A histidine, set beside a tryptophan on a surface loop, is the landmark of this site on a CheY-like chemotaxis protein from Alphaproteobacteria. The binder is a nanobody (VHH). All structures and binding outcomes here come from computer modelling and scoring, not from measurement.

Target sequence: MNALTQLAARSRVTVIDDDADGRDDLMDQLRDCDFEPSAVIGHFGQDIDRLLGEVTAQAPDFVICDHKLQPQNMASFHGLEVVRRLVEAKTAAMLLTMYQSTDRLELRAHRHVVPIIMGRDAFDPDYLGTYANVCFREIAEDPVDERRPHRTLIRVDWIDAATQNIDAVVTHWSPDHAVTLPRSCIQPSILPKLTPGSYLLGDVNIGAKSEDDLFFTNVNELVDPQSIHDLA

Starting nanobody: QVQLQESGGGLVQPGGSLRLSCAASGSTSSIDFMGWYRQDPGKGRELVALIESDLQRFYAGSVKGRFTISRDNAKNTVYLEMSSLKPEDTAVYYCNALMASRGGPPEHFWGQGTQVTVSS

Predicted complex (target, then binder):
Amino acid sequence: MNALTQLAARSRVTVIDDDADGRDDLMDQLRDCDFEPSAVIGHFGQDIDRLLGEVTAQAPDFVICDHKLQPQNMASFHGLEVVRRLVEAKTAAMLLTMYQSTDRLELRAHRHVVPIIMGRDAFDPDYLGTYANVCFREIAEDPVDERRPHRTLIRVDWIDAATQNIDAVVTHWSPDHAVTLPRSCIQPSILPKLTPGSYLLGDVNIGAKSEDDLFFTNVNELVDPQSIHDLA
Amino acid sequence: QVQLQESGGGLVQPGGSLRLSCAASGSTSSIDFMGWYRQDPGKGRELVALIESDLQRFYAGSVKGRFTISRDNAKNTVYLEMSSLKPEDTAVYYCNALMASRGGPPEHFWGQGTQVTVSS
């Protein structure tokens, strides 16, 4: 296995998916691409440590984890947390998701700790080495440009009264495209001070190619209105 | 497409001045915004100054009143005039260009960076 830039042929790939048919199909596709897949099977409840122990026992070179593990009773936690824990422990891992509307804010709130998330329809095992490279770069603390955070401006356009989530524009990402920023991404001490038209500073991966790949950290500074100047 | 080349960095004493330039080449007609970021060793990049159009500019609080961003559209060049430089301004300065109005996903282009060192 190429620990720095790519997976080698016959790399060990652990698959975590509660749906046996989807899991077996993915494993067959991985074998067709000359990888060595193994599965994690069982019922773990809330015991993420036991699941992670079974993953570690397989000594994987890469892990593919489905986000929803509840429907077939594999776990009460989401795959997002599994991937976060694996990457924290320096194991390359990716998340597969259906991008259901109820998941998008959860994923955005944690996108910074999950190097690669992919829709199941977009996943192509011929490109697994490319997906894994994103993880290897992140683990080496040299993230790909699309995942490199920069401290930049965030404009608040609207605040949802019920949830306190905000519609925001990252002006140096896409000046005409509002994205919903979950309130959990914003430092609590500045939430009560926000109004439509406020500017914030935060760390954002402005190289992201789509809204779903954006992440926000250290959103912790309300900009003094006098720092914004018109030329005319 | 777009390539950015910074110049004008160097070693300067506190209180001194420098002028950074960022020349854009390639498919430059669609560049919407240009700005300057800087990066200390071991830290992430932070926005220093942004010019969204000839109508609006932003300056980080730490540089307000000392730095001026300007753009020469005929030369496809953005400038950062830095005065009253402090040791805290020591960093690699990166130019960034955004192409957001092309009808596709936003594209960002970065220069290779120019070193500014402020020390006695």

Numbering runs sequentially along each chain, following no antibody scheme. At the start, that histidine, target H172, is surrounded by nanobody Y37, L50, N96, L98 and H108. The nanobody's framework pairs backbone to backbone with target R151, while CDR2 meets the target's C-terminal tail. All substitutions are in the nanobody.

Trial 1. What does L50R do in CDR2, where the leucine rests against target H172?

Prediction: The variant scores far below the starting design and cannot be placed reliably on the target. A long, charged side chain probably fits badly where a compact hydrophobic one met the histidine ring.

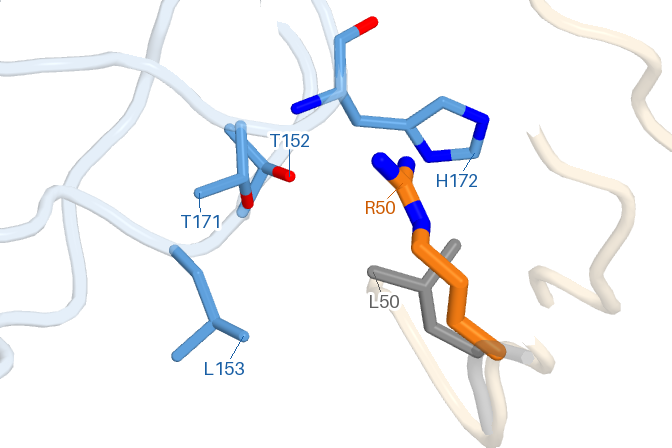
L50R, laid onto the earlier pose near target T152, L153, T171 and H172, with the old side chain gray, the new one orange and target residues blue. Throughout, dashed lines are the polar contacts of just the one model drawn; the text follows the consensus of the predictions, so the two can differ.

Trial 2. How does N96Y fare in CDR3, where the asparagine touches and hydrogen-bonds to target H172?

Prediction: It is a poorer predicted binder than the start, with no dependable pose. Tyrosine may be too bulky to reproduce the small amide's bond.

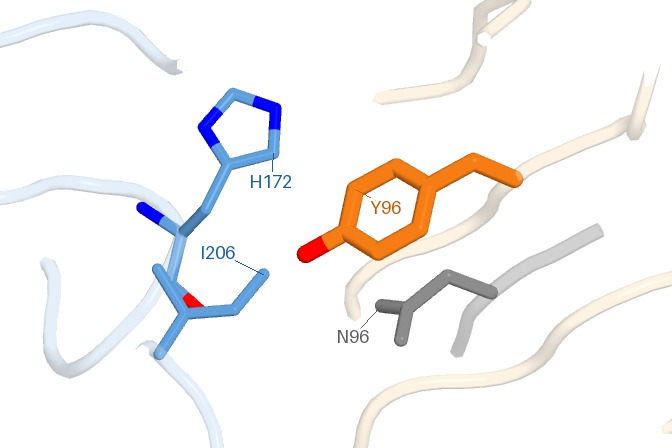
N96Y beside target H172 and I206.

Trial 3. CDR2 residue D54 only grazes target L231. What follows from D54K?

Prediction: The score is about level, so the starting design stays. The lysine brushes target I228; elsewhere, nanobody E46 meets target R151 and nanobody L98 leaves target W173. Charge seems to matter little at this peripheral position.

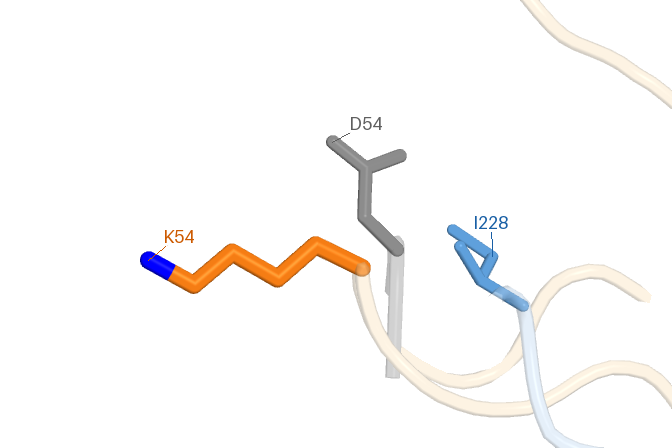
D54K near target I228, with the old binder laid onto the new pose.

Trial 4. CDR3 residue H108 lies against target H172 and I206 and hydrogen-bonds to their backbones. What does H108R do?

Prediction: It roughly ties with the start and is not kept. Arginine retains both interactions with target I206 and trades target H172 for a bond to the backbone of target W173. One hydrogen-bond donor can apparently stand in for another.

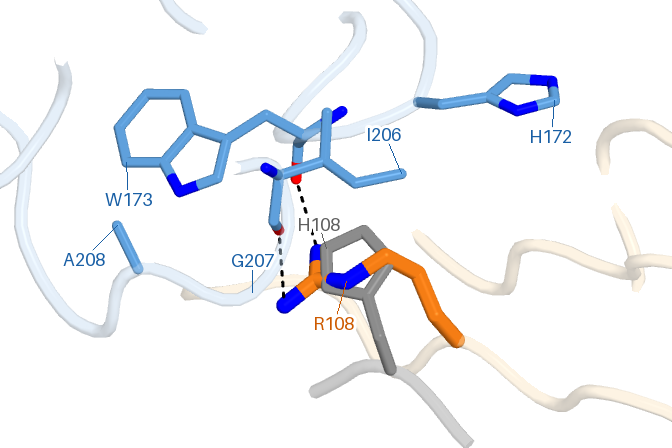
H108R among target H172, W173 and I206.

Trial 5. What comes of D54E + L55M, at CDR2 positions that each just reach target L231?

Prediction: The pair performs about like the start in silico and is dropped. Nanobody E54 has no lasting contact, while M55 lies against target I228 and H229 and forms a backbone hydrogen bond with the former. Added contacts need not improve predicted binding.

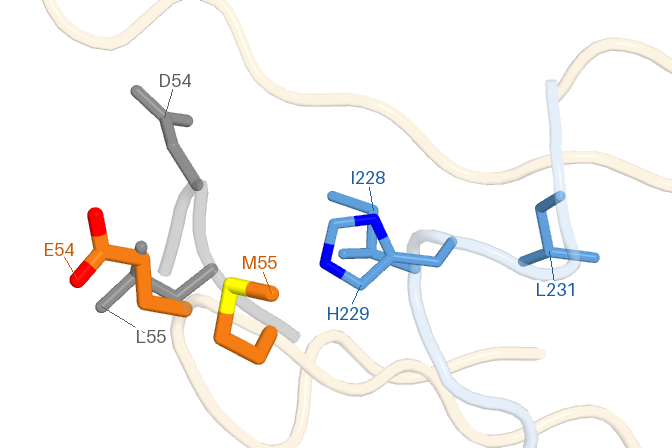
D54E + L55M near target I228, H229 and L231.

Trial 6. CDR3 residue L98 sits against target H172 and W173. How does L98V compare?

Prediction: Valine is inferior by the score, and the model finds no convincing placement. Although still hydrophobic, it is shorter and branches nearer the backbone, so it may not reach the target loop.

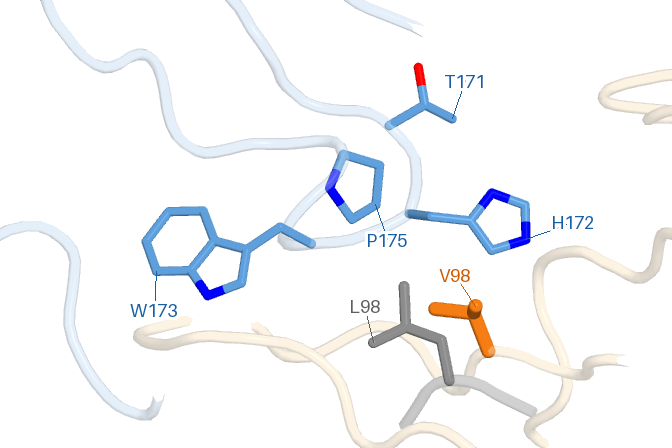
L98V beside target T171, H172, W173 and P175.

Trial 7. CDR2 residue E52 skims target T171, and nanobody L98 contacts target H172 and W173. What does E52G + L98K do?

Prediction: This variant underperforms the start in silico, and its pose is uncertain. Burying a lysine could be costly and glycine could loosen CDR2, but their effects cannot be separated.

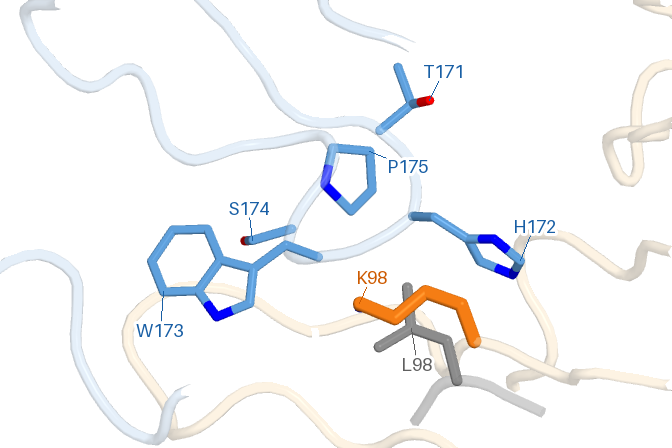
L98K beside target T171, H172, W173, S174 and P175.

Trial 8. What happens with L98S, at the same leucine against target H172 and W173?

Prediction: It scores below the start, without a trustworthy pose. Small, polar serine offers little packing surface. Together, the substitutions here suggest that both leucine's reach and its hydrophobicity matter.

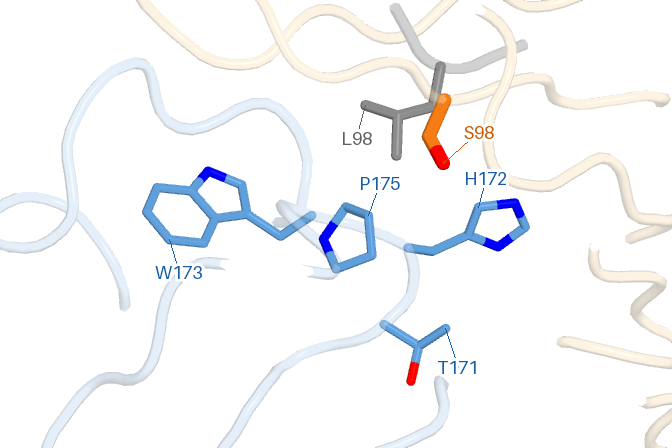
L98S beside target T171, H172, W173 and P175.

Trial 9. CDR1 residue D32 makes no consistent target contact. What is the effect of D32E?

Prediction: It outperforms the start in silico and becomes the best design so far. The longer glutamate just reaches target P175. Nanobody F33, E46 and G61 gain contacts with target T171, R151 and E221, respectively, while nanobody N96, L98 and H108 shed some of theirs. The benefit may come from this resettling, since the glutamate's own contact explains little.

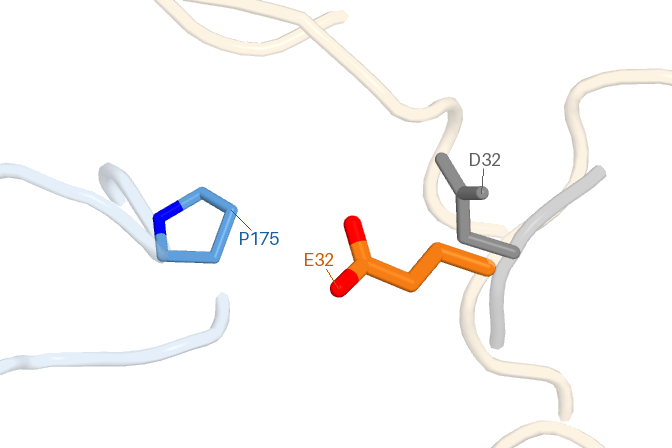
D32E near target P175, with the old binder laid onto the new pose.

Trial 10. With D32E in place, CDR3 residue A100 has no stable target contact. How does A100G fare?

Prediction: The result is a poorer predicted binder than the best design so far. Glycine makes no stable contact either, and gains and losses elsewhere offer no clear explanation. Extra loop flexibility is one possibility.

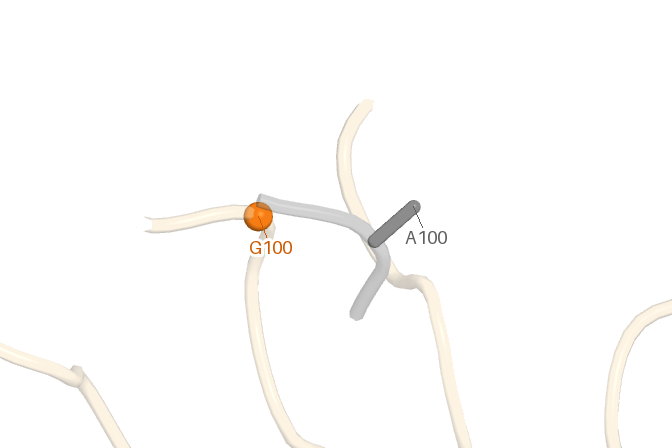
A100G, with no target residue close enough to draw.

Trial 11. In the D32E design, CDR3 residue R102 forms a salt bridge with target D176. What does R102K do?

Prediction: By the score, it is inferior to the best design so far. Lysine keeps the charge but makes no steady contact. It plausibly leaves the loop carrying a long, charged side chain without a compensating salt bridge.

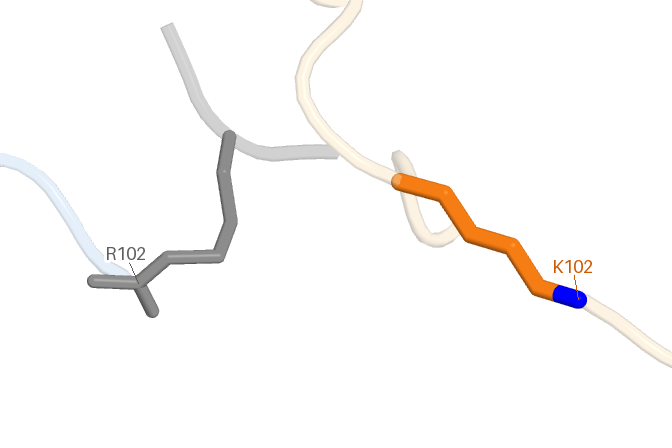
R102K, with the old binder laid onto the new pose and no target residue close enough to draw.

Trial 12. In that same design, CDR2 residue L55 bonds backbone to backbone with target I228. What follows from L55G?

Prediction: The variant scores below the best design so far. The bond disappears, and glycine only brushes target Q226 and I228. A larger residue, whether leucine or the earlier methionine, may help hold the backbone in a bonding shape.

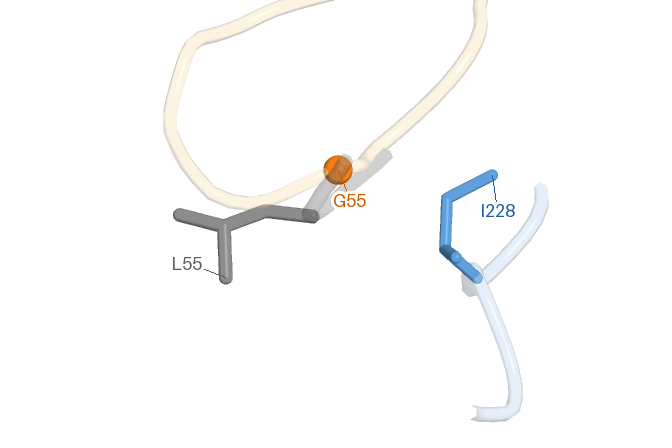
L55G near target I228.

Trial 13. What does P106A do in CDR3, where the proline leans on target W173?

Prediction: It yields a better predicted binder and joins D32E in the best design so far. Alanine forms a backbone hydrogen bond with target W173, and the backbone of nanobody G104 bonds to target S174. Proline lacks an amide hydrogen and restricts the chain, so replacing it probably lets the two loops pair.

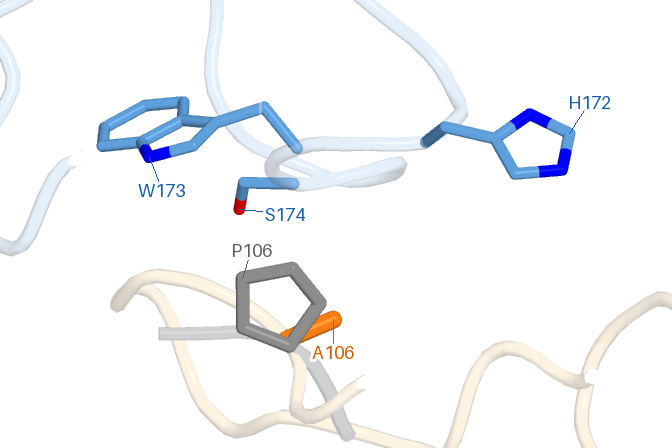
P106A beside target H172, W173 and S174.

Trial 14. CDR2 residue F58 now nestles against target L153, Y199 and P225. Nanobody H108 touches target H172 and I206, bonding to the former's backbone. How does F58Y + H108M fare?

Prediction: In silico it underperforms the best design so far by a wide margin, and the pose shifts. Tyrosine contacts target L153, S227 and I228, while methionine keeps only target I206. The added hydroxyl may suit the hydrophobic patch poorly, and methionine's side chain cannot donate a hydrogen bond as histidine and arginine do. Either or both could be responsible.

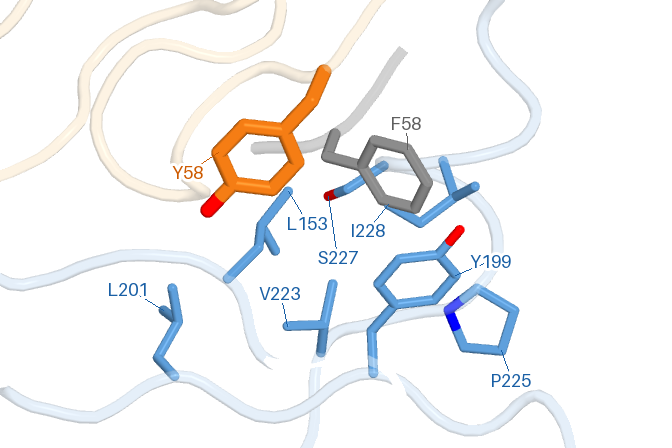
F58Y among target L153, Y199, P225, S227 and I228.

Trial 15. CDR2 residue Q56 rests on target P225. What comes of Q56D?

Prediction: It scores below the best design so far. Aspartate ends up near target D230 in a shifted pose, where nanobody R57 loses its backbone bond to target Q226 and nanobody F58 leaves target Y199. Repulsion from the acidic tail is a likely contributor.

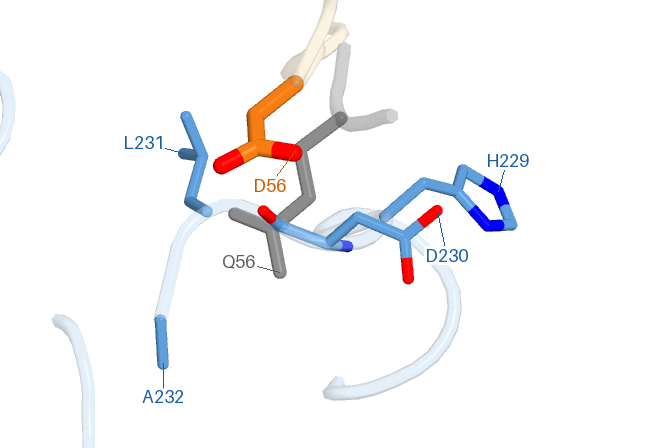
Q56D near target H229, D230, L231 and A232, with the old binder laid onto the new pose.

Trial 16. In the D32E + P106A design, neither E52 in CDR2 nor R102 in CDR3 holds a steady target contact. What does E52D + R102G do?

Prediction: The pair is superior by the score and is kept. Aspartate still has no lasting contact, and glycine lightly touches target D176. Nanobody F58 gains target V223, while nanobody L50 leaves target H172. With the salt bridge already absent, glycine may shed an idle side chain and ease a turn, but neither substitution can be credited alone.

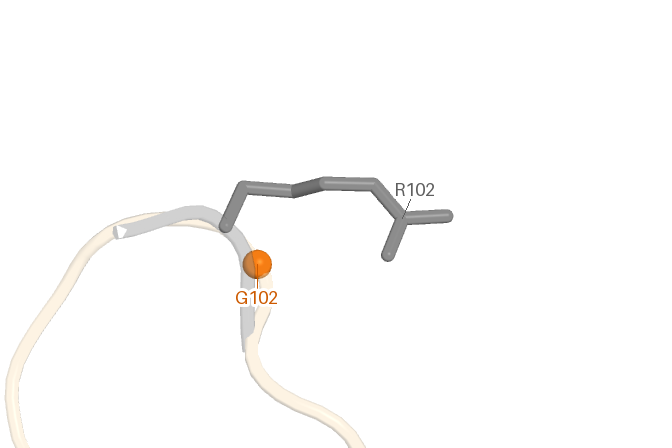
R102G, with the old binder laid onto the new pose and no target residue close enough to draw.

The best design overall carries D32E + E52D + R102G + P106A. It scores far above the start, and its interface is modelled with confidence.

Final nanobody: QVQLQESGGGLVQPGGSLRLSCAASGSTSSIEFMGWYRQDPGKGRELVALIDSDLQRFYAGSVKGRFTISRDNAKNTVYLEMSSLKPEDTAVYYCNALMASGGGPAEHFWGQGTQVTVSS

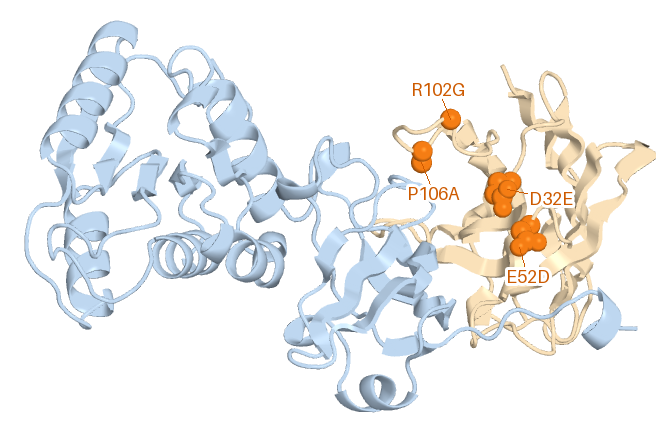
The final complex, with the target pale blue, the nanobody pale orange and side chains that differ from the start as orange spheres.

The predictions favor a binder that surrounds target H172 with a small amide at binder position 96, leucine at 98 and a hydrogen-bond donor at 108, and that keeps leucine over arginine at 50. They favor a CDR3 backbone able to bond with target W173, S174 and D176, with alanine rather than proline at binder position 106. Glutamate at binder position 32 and the pairing of aspartate 52 with glycine 102 also help, for less certain reasons.

Elsewhere in the favored model, nanobody R45 and L47 pair with the backbone of target R151, nanobody Y37 bonds to target T152, and nanobody F58 covers the hydrophobic patch of target L153, Y199, V223 and P225, beside a neutral Q56 on the binder. On the binder, the predictions disfavor tyrosine at 96, shorter side chains at 98, negative charge at 56, glycine at 55 or 100, lysine at 102, and the combinations E52G + L98K and F58Y + H108M.